# An antibody Fv against a Nocardia recombinase domain

The target is a resolvase/invertase-type recombinase catalytic domain from Nocardia: MIYGYARAAHPWDLTVEVVSLRRSGCDHVFHDAYTEDDPREDWAQLIERVQPGDTIRFVEFDRVARDTDEAVFILDGLTELGVQTEFLVHRH

The starting antibody Fv is: VH: QVQLVQSGAEVRKPGASTKVSCKASGYAFRFYFIHWVRQAPGQGLEWMGIILPYNGSTTYAQKLQGRVTMTRDTSTSTVYMELSSLRSEDTAVYYCARDKGFGAYPTGEMDYWGQGTLVTVSS VL: QSVLTQPSSVSGTPGQRVTISCSGSSSNIGSNSVNWYQQLPGTAPKLLIYGNSIRPSGVPDRFSGSKSGTSASLAISGLQSEDEADYYCAAYDSSLNAGVFGGGTKLTVL

Co-folded model of the target and the binder:
């Protein structure tokens, strides 16, 4: 399975990201908005669904988390789950 | 299947220490916070603290600061809660519970609980 | 006393709808999601509601949660005898940097 995950502060940006991920061939796209509460409801559901060999696709690296330390933590955890990560936009 | 299995009941004298274990299975142990919550007989739930097994990071309830220590052993997927200088009011069932959040910040949502460990402090 | 305030008891008869209130402050319920736990006699608590209103898999849809301002409510419709338990609300409190619980509500099914 190839899952997309989108996260944005504004609904319009979120829609653009979801469309981009669907066009890239994701089987399903999960999405959360940045809010003050920030429950990350779709993220939690995505993590419950993934299996070894699945892929999570993001638009770019900073959609993984709000800060670099959390992003590294999350990517390390996905590696331990056997889940691959991909980005639509590469910086390197 | 996610499971949290705790060590057995204990009886301790005032002034002693107790160390309760919580062995996790069925999930990526290092990447989910573990809470400790206690319940005195006939009383409500009291939050004691939280540990992130990834790096051993902890936060403790202010009233327990200085008496509680939470640790983990990633090779056995086990967390420990040690409470020192025991008093009779520390008599309680002690629970470990997994925070459901996969991330470096806890959600406070405890989705799986251990069976509980009764610690009795009697003179 | 508990940081979150709940009634000590609530009762109802089978088939009725009951509500359990939970009152907090801007540092907990006002800024953060509310969770609810069910504790059957002699057992560990079980997550019943998270994110204010979301049911985990396996929780019947007759349980519902809501939040308004600094207060939250758990509603149980179609009350059944197996619903007799203690119920706790919980939230993160940013001023204490800690999880906080309500004092618990004993639900009696008459």
């Amino acid at each position: 399975m190839i899952y997309g995950y989108a996260r944005a502060a504004h609904p319009w940006d979120l829609t653009v990201e979801v469309v981009s991920l669907r066009r890239s061939g994701c089987d399903h796209v999960f999405h959360d908005a940045y809010t003050e509460d920030d429950p990350r409801e779709d993220w939690a559901q995505l993590i419950e669904r993934v299996q070894p060999g699945d892929t999570i696709r993001f638009v770019e690296f900073d959609r993984v988390a709000r800060d670099t330390d959390e992003a590294v933590f999350i990517l390390d955890g996905l590696t331990e789950l056997g889940v691959q990560t991909e980005f639509l936009v590469h910086r390197h | 299947q996610v499971q949290l299995v705790q060590s057995g009941a204990e009886v301790r004298k005032p002034g002693a220490s107790t160390k309760v274990s919580c062995k996790a299975s069925g999930y990526a142990f290092r990447f989910y916070f573990i809470h400790w919550v206690r319940q005195a007989p006939g009383q409500g739930l009291e939050w004691m603290g939280i540990i992130l097994p990834y790096n051993g990071s902890t936060t403790y309830a202010q009233k327990l600061q200085g008496r509680v220590t939470m640790t983990r052993d990633t090779s056995t997927s086990t967390v420990y809660m040690e409470l020192s200088s025991l008093r009779s009011e520390d008599t309680a069932v002690y629970y470990c519970a997994r925070d459901k959040g996969f991330g470096a910040y806890p959600t406070g949502e405890m989705d799986y609980w251990g069976q509980g460990t009764l610690v009795t402090v009697s003179s | 006393q508990s940081v979150l305030t709940q009634p000590s008891s609530v009762s109802g008869t089978p088939g009725q709808r009951v509500t359990i209130s939970c009152s907090g402050s801007s540092s907990n319920i006002g800024s953060n999601s509310v969770n609810w736990y069910q504790q059957l006699p002699g057992t560990a608590p079980k997550l019943l509601i998270y994110g204010n209103s979301i049911r985990p898999s396996g929780v019947p849809d007759r349980f519902s949660g809501s939040k308004s301002g600094t207060s939250a409510s758990l509603a149980i419709s179609g009350l059944q005898s197996e619903d007799e338990a203690d119920y706790y609300c919980a939230a993160y409190d940013s001023s204490l940097n800690a999880g906080v619980f309500g004092g618990g509500t004993k639900l009696t099914v008459l």

Binder residues are marked HC (heavy chain) or LC (light chain) and numbered sequentially along each chain, not by an antibody scheme. Unmarked residues belong to the target. Every structure and outcome here is a computed prediction, with no measured affinity behind it.

The site is mostly helical. It combines nonpolar residues (Trp43, Ile47, Phe73, Ile74, Leu81) with acidic ones (Glu41, Glu48, Glu70, Asp76, Glu80), beside a loop carrying Pro39 and Arg40. Each mutant is compared with the parent, the best design so far.

## The helices and the adjoining loop

What happens when HC F31Y and G101Y are combined with LC Y50W and I54L?

Prediction: Together they boost binding greatly, and this mutant becomes the parent. HC Tyr31 keeps the old phenylalanine's packing on Phe73, Asp76, Gly77 and Glu80, and adds hydrogen bonds to both acids. Where glycine made no lasting contact, HC Tyr101 hydrogen-bonds to Arg40 and Glu70 and rests against Trp43. LC Trp50 newly reaches Pro39 and Glu41, and LC Leu54 extends its reach from Glu41 to Pro39. HC Tyr54 gives up a hydrogen bond to Asp76. No one mutation can claim the gain.

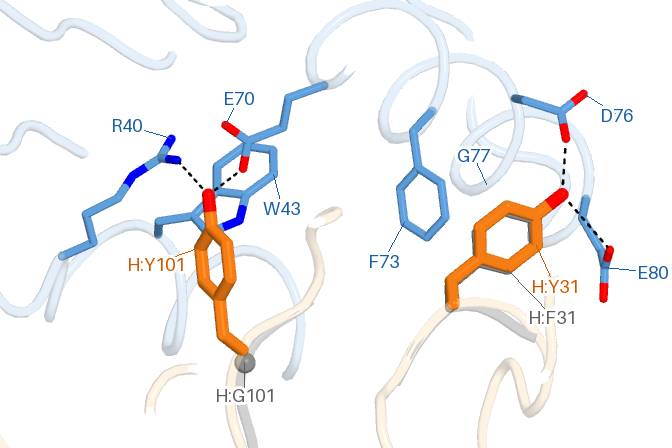
HC F31Y and G101Y near Arg40, Trp43, Glu70, Asp76 and Glu80, with old side chains gray, new ones orange and target residues blue. Here and below, any dashes link polar atoms that lie close in one sampled model; some don't hold up in repeat predictions, and the text doesn't count them.

How do LC G51T and L54D affect binding?

Prediction: The effect is negative. LC Thr51 gains packing on Pro39 and Glu41, but LC Trp50 loses its contact with both. LC Asp54 also replaces a nonpolar contact with a negative charge beside Glu41, where repulsion is likely.

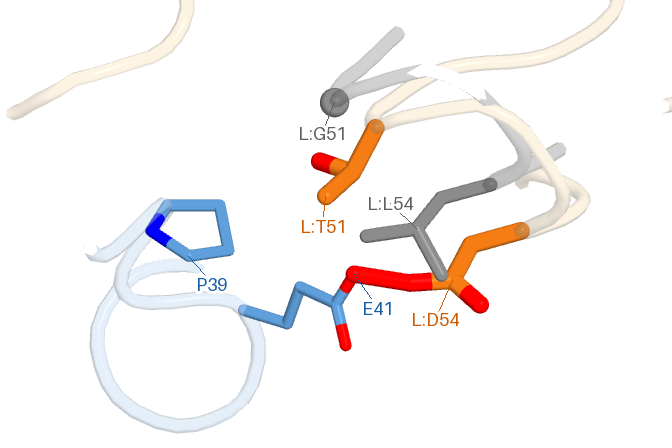
LC L54D and G51T beside Pro39 and Glu41.

## The heavy-chain loops around Phe73

What comes of HC R30N, L52F, A104G and Y105L?

Prediction: The set is very damaging, and the complex cannot be modelled reliably. In the parent, HC Arg30 forms a salt bridge with Glu80, HC Leu52 and HC Ala104 lie against Phe73, and HC Tyr105 hydrogen-bonds to Asp67. Losing the charge or the hydroxyl could matter, but the causes cannot be separated.

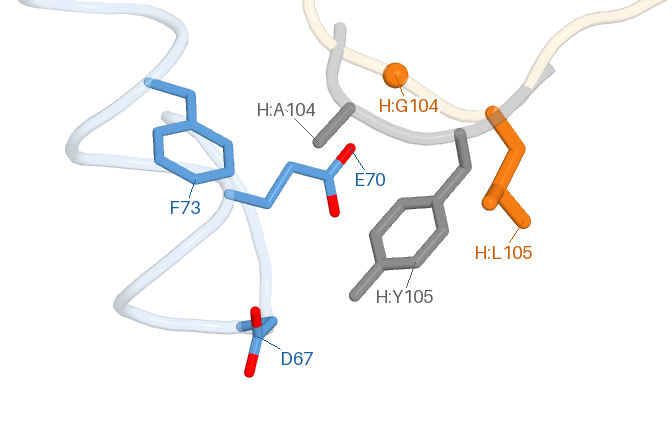
HC A104G and Y105L with Asp67, Glu70 and Phe73.

And HC Y31S, Y54E and A104F with LC W50L?

Prediction: Binding is sharply diminished, with no dependable placement of the Fv. The mutations remove rings that covered Phe73 and Pro39, enlarge a residue next to Glu70, and bring a carboxylate toward an acidic helix. Any of these might contribute.

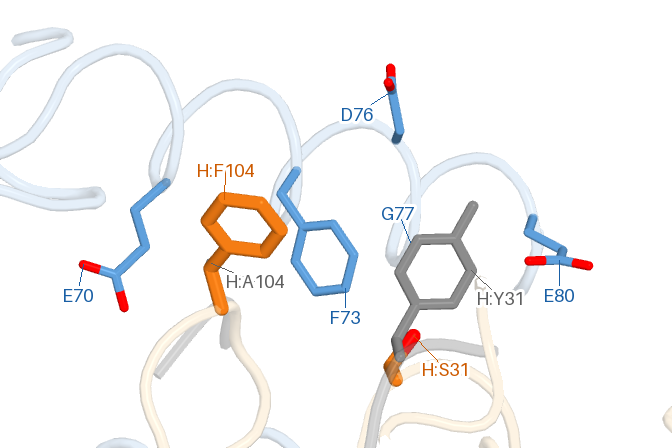
HC Y31S and A104F with Glu70, Phe73, Asp76 and Glu80.

## CDR-H3 between the helices

What does HC F102N do alone?

Prediction: It is very harmful in this parent, leaving the binding mode uncertain. HC Phe102 sits among Trp43, Ile47, Ile74, Gly77, Leu78 and Leu81, and its backbone hydrogen-bonds to Trp43. A small polar amide probably cannot replace that packing with the loop as it stands.

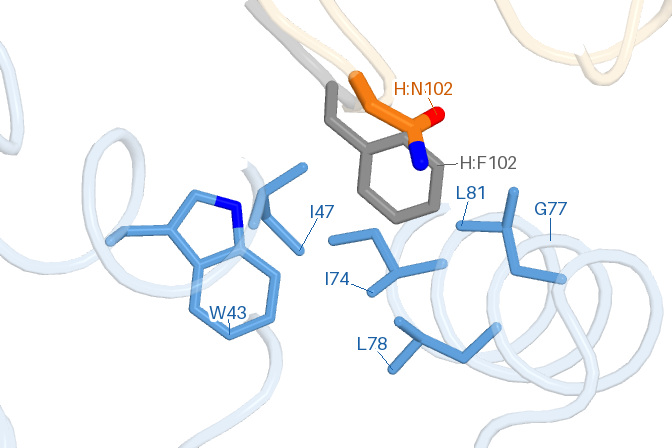
HC F102N among Trp43, Ile47, Ile74, Leu78 and Leu81.

How does HC A28N fare with HC F102I?

Prediction: The effect is strongly negative, and no trustworthy complex emerges. HC Ala28 touched Leu81 and turns polar. Isoleucine keeps HC position 102 nonpolar, but its branched shape may fit differently from a flat ring.

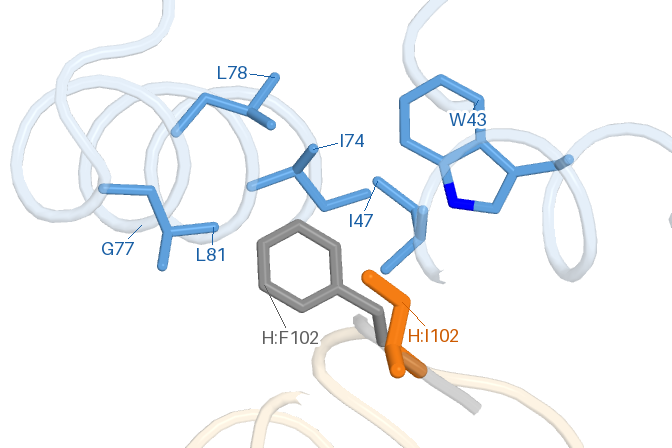
HC F102I with Trp43, Ile47, Ile74 and Leu81.

## Around Asp76, Glu80 and Arg40

What follows from HC Y31R, Y54I and G103Y with LC W50K?

Prediction: The mutant binds far more weakly, and its position on the target is unresolved. Positive charges might seem to suit the nearby acids, but they replace rings that packed there. HC Gly103, which skimmed Glu70, Phe73 and Ile74, may also have no room for tyrosine.

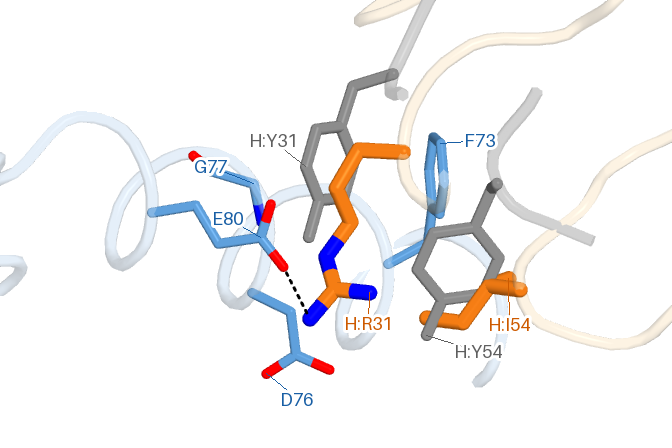
HC Y31R and Y54I facing Phe73, Asp76 and Glu80.

What about HC R30K, Y31N, Y54W and Y105A?

Prediction: The combination is highly damaging. HC Lys30 preserves the Glu80 salt bridge, and HC Trp54 spreads from Phe73 to Glu80. However, HC Asn31 only grazes the helix, and HC Ala105 cannot hydrogen-bond to Asp67. HC Tyr101 and HC Phe102 also lose contacts with Trp43, suggesting that CDR-H3 shifts.

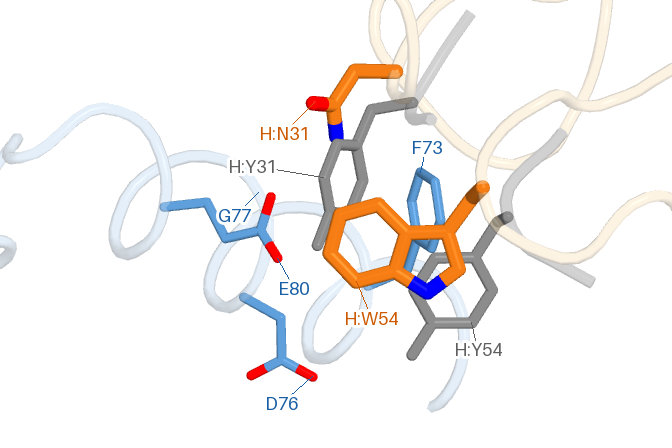
HC Y31N and Y54W along Phe73, Asp76, Gly77 and Glu80.

What is the effect of HC R30Q and Y101P?

Prediction: They diminish binding severely, and the model finds no convincing arrangement. Glutamine lacks the charge that paired with Glu80. Proline cannot reproduce tyrosine's hydrogen bonds to Arg40 and Glu70, and may distort the loop.

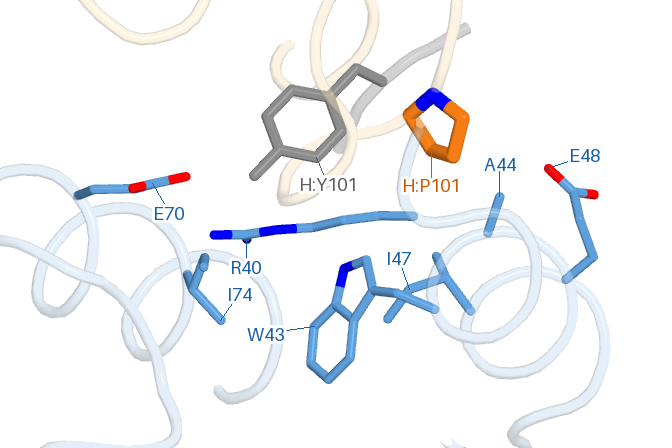
HC Y101P near Arg40, Trp43 and Glu70.

## CDR-H3 and the surface from Trp43 to Glu70

How does the parent respond to HC A104I and Y105T?

Prediction: The pair is tolerated, with binding about unchanged, and is not kept. HC Ile104 adds Asp69 to alanine's contacts with Glu70 and Phe73. HC Thr105 hydrogen-bonds to Glu70, whereas tyrosine reached Asp67. HC Phe102 loses its hold on Trp43, so gains and losses may cancel.

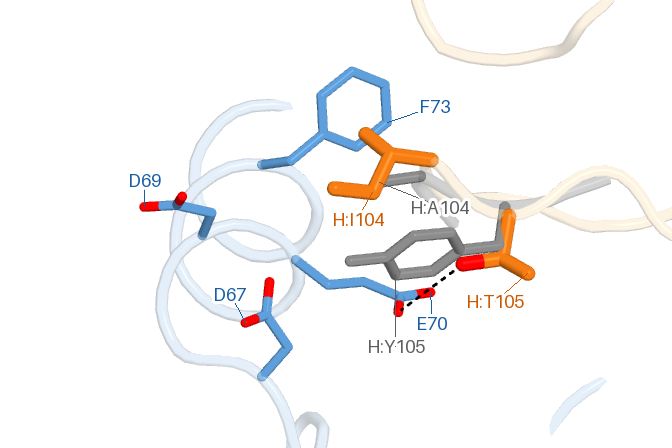
HC A104I and Y105T with Asp67, Asp69, Glu70 and Phe73.

What does the hydroxyl of HC F102Y change?

Prediction: It is harmful. HC Tyr102 gains hydrogen bonds to the backbone of Ile74 and Leu78 but loses Leu81, and HC Tyr101 no longer leans on Trp43. The longer side chain may disturb packing more than its new bonds repay.

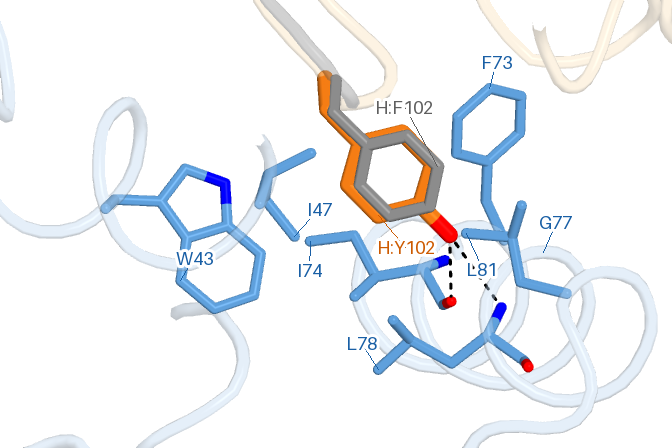
HC F102Y among Trp43, Ile74, Leu78 and Leu81.

What results from HC Y31F, K100N and Y101L with LC W50Y?

Prediction: This mutant binds much more weakly. HC Phe31 and HC Leu101 still touch the target but lack the tyrosines' hydrogen bonds. HC Asn100 loses lysine's faint contact with Ala44 and Glu48, LC Tyr50 only brushes Glu41, and HC Ala28 leaves Leu81. New hydrogen bonds from HC Tyr54 to Asp76 and LC Ser33 to the Asp37 backbone apparently do not compensate.

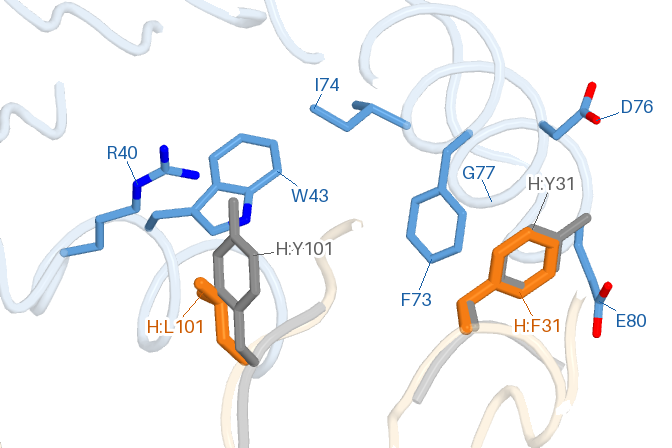
HC Y31F and Y101L with Arg40, Trp43, Phe73, Asp76 and Glu80.

And if HC Y101L is paired with HC Y105L?

Prediction: The effect is heavily negative. The hydrogen bonds to Arg40, Glu70 and Asp67 vanish. HC Leu101 settles on Ala44, HC Leu105 scarcely reaches Glu70, and HC Ala104 comes away from Glu70 and Phe73. Purely nonpolar side chains seem poorly matched to this charged patch.

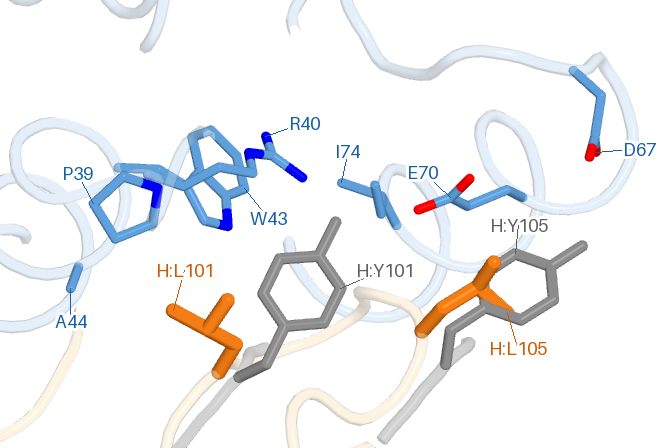
HC Y101L and Y105L with Arg40, Ala44, Asp67 and Glu70.

What does HC A104P do?

Prediction: It is advantageous and joins the parent. Proline lies against Glu70 and Phe73 as alanine did, while HC Tyr101 loses Arg40 and Trp43. The contacts do not explain the gain, though proline may stiffen the loop in a useful shape.

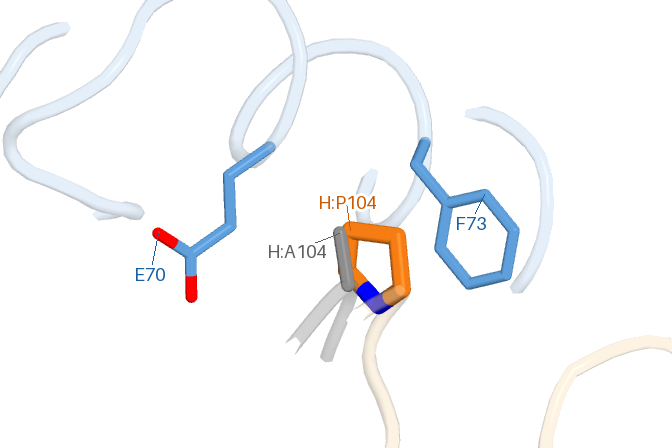
HC A104P against Glu70 and Phe73.

How do HC K100R and F102N behave in this parent?

Prediction: The pair is helpful, and both are carried forward. HC Asn102 keeps Ile47 and hydrogen-bonds to Trp43, giving up phenylalanine's contacts with Ile74, Gly77, Leu78 and Leu81. HC Arg100 brushes Pro39 instead of Ala44 and Glu48. LC Ser57 gains a hydrogen bond to Glu48, and HC Ala28 loses Leu81. Since F102N alone was very harmful earlier, its value seems to depend on HC Pro104, HC Arg100 or both.

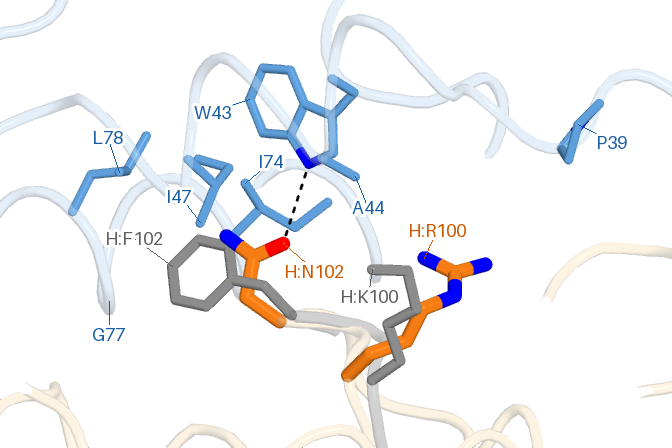
HC F102N and K100R with Pro39, Trp43, Ile47 and Ile74.

What does removing the hydroxyl with HC Y101F do?

Prediction: It diminishes binding. The ring contacts Arg40 and Glu70, but its hydrogen bond to Glu70 is gone, as is the one from HC Tyr105. This single mutation suggests that the hydroxyl helps secure the loop.

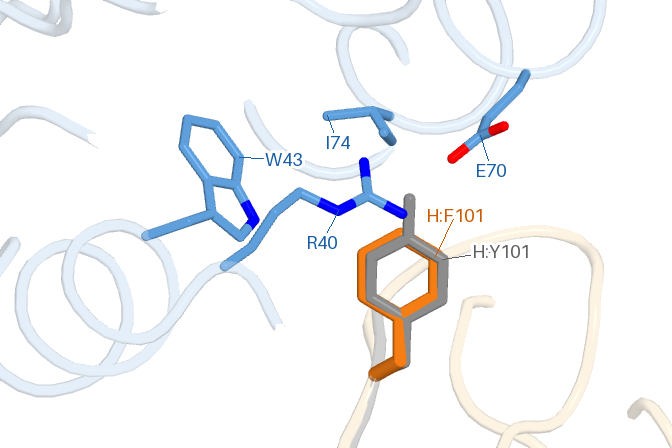
HC Y101F near Arg40 and Glu70.

What is the outcome of HC G103F?

Prediction: It is severely damaging, and the Fv can no longer be placed with confidence. HC Gly103 only skims Phe73 and Ile74. A ring may clash there, or the loop may need glycine's backbone freedom; either fits the earlier mutant containing G103Y.

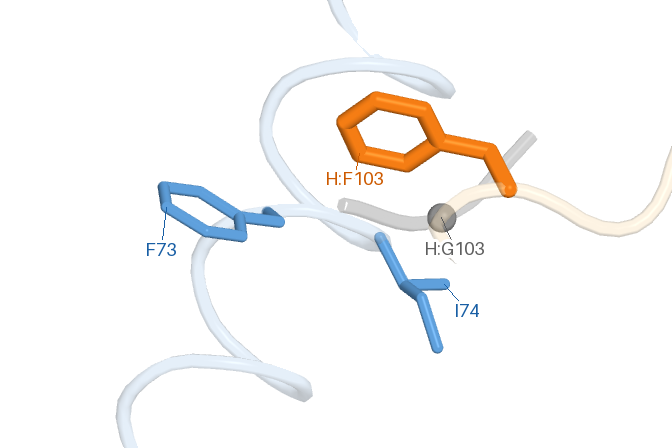
HC G103F beside Phe73 and Ile74.

## What the target wants from a binder

The best design carries HC F31Y, K100R, G101Y, F102N and A104P with LC Y50W and I54L. It is predicted to bind far more tightly than the start, with a confidently modelled interface.

Its sequence is: VH: QVQLVQSGAEVRKPGASTKVSCKASGYAFRYYFIHWVRQAPGQGLEWMGIILPYNGSTTYAQKLQGRVTMTRDTSTSTVYMELSSLRSEDTAVYYCARDRYNGPYPTGEMDYWGQGTLVTVSS VL: QSVLTQPSSVSGTPGQRVTISCSGSSSNIGSNSVNWYQQLPGTAPKLLIWGNSLRPSGVPDRFSGSKSGTSASLAISGLQSEDEADYYCAAYDSSLNAGVFGGGTKLTVL

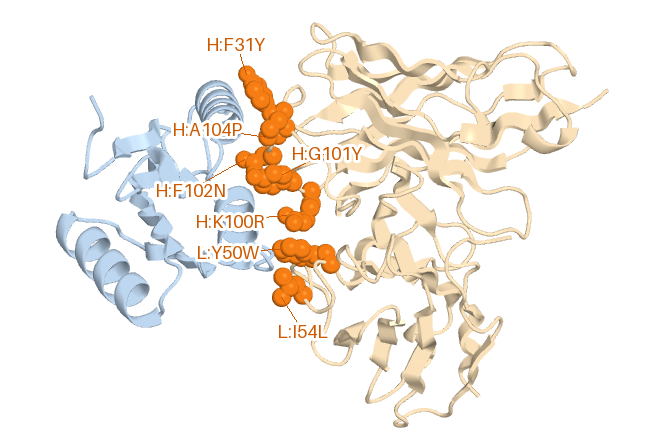
The final complex, with the target pale blue, the binder pale orange and side chains that differ from the start as orange spheres.

The predictions favor an aromatic ring at HC 31 along the Phe73–Glu80 helix, with HC Leu52 and HC Tyr54 covering Phe73 and a positive charge at HC 30 for Glu80. That evidence comes from combined mutations.

In CDR-H3, they favor tyrosine at HC 101 and a hydroxyl-bearing residue at HC 105 to hydrogen-bond with Glu70, along with glycine at HC 103 and proline at HC 104. HC 102 depends on its neighbours: phenylalanine suits the earlier loop, while asparagine bonding to Trp43 is favored alongside HC Arg100 and HC Pro104. LC Trp50 and LC Leu54 supply nonpolar cover for Pro39 and Glu41, and LC Ser57 reaches Glu48.

The predictions argue against bulk at HC 103, tyrosine at HC 102, loss of the hydroxyls facing Glu70, and probably a negative charge beside Glu41.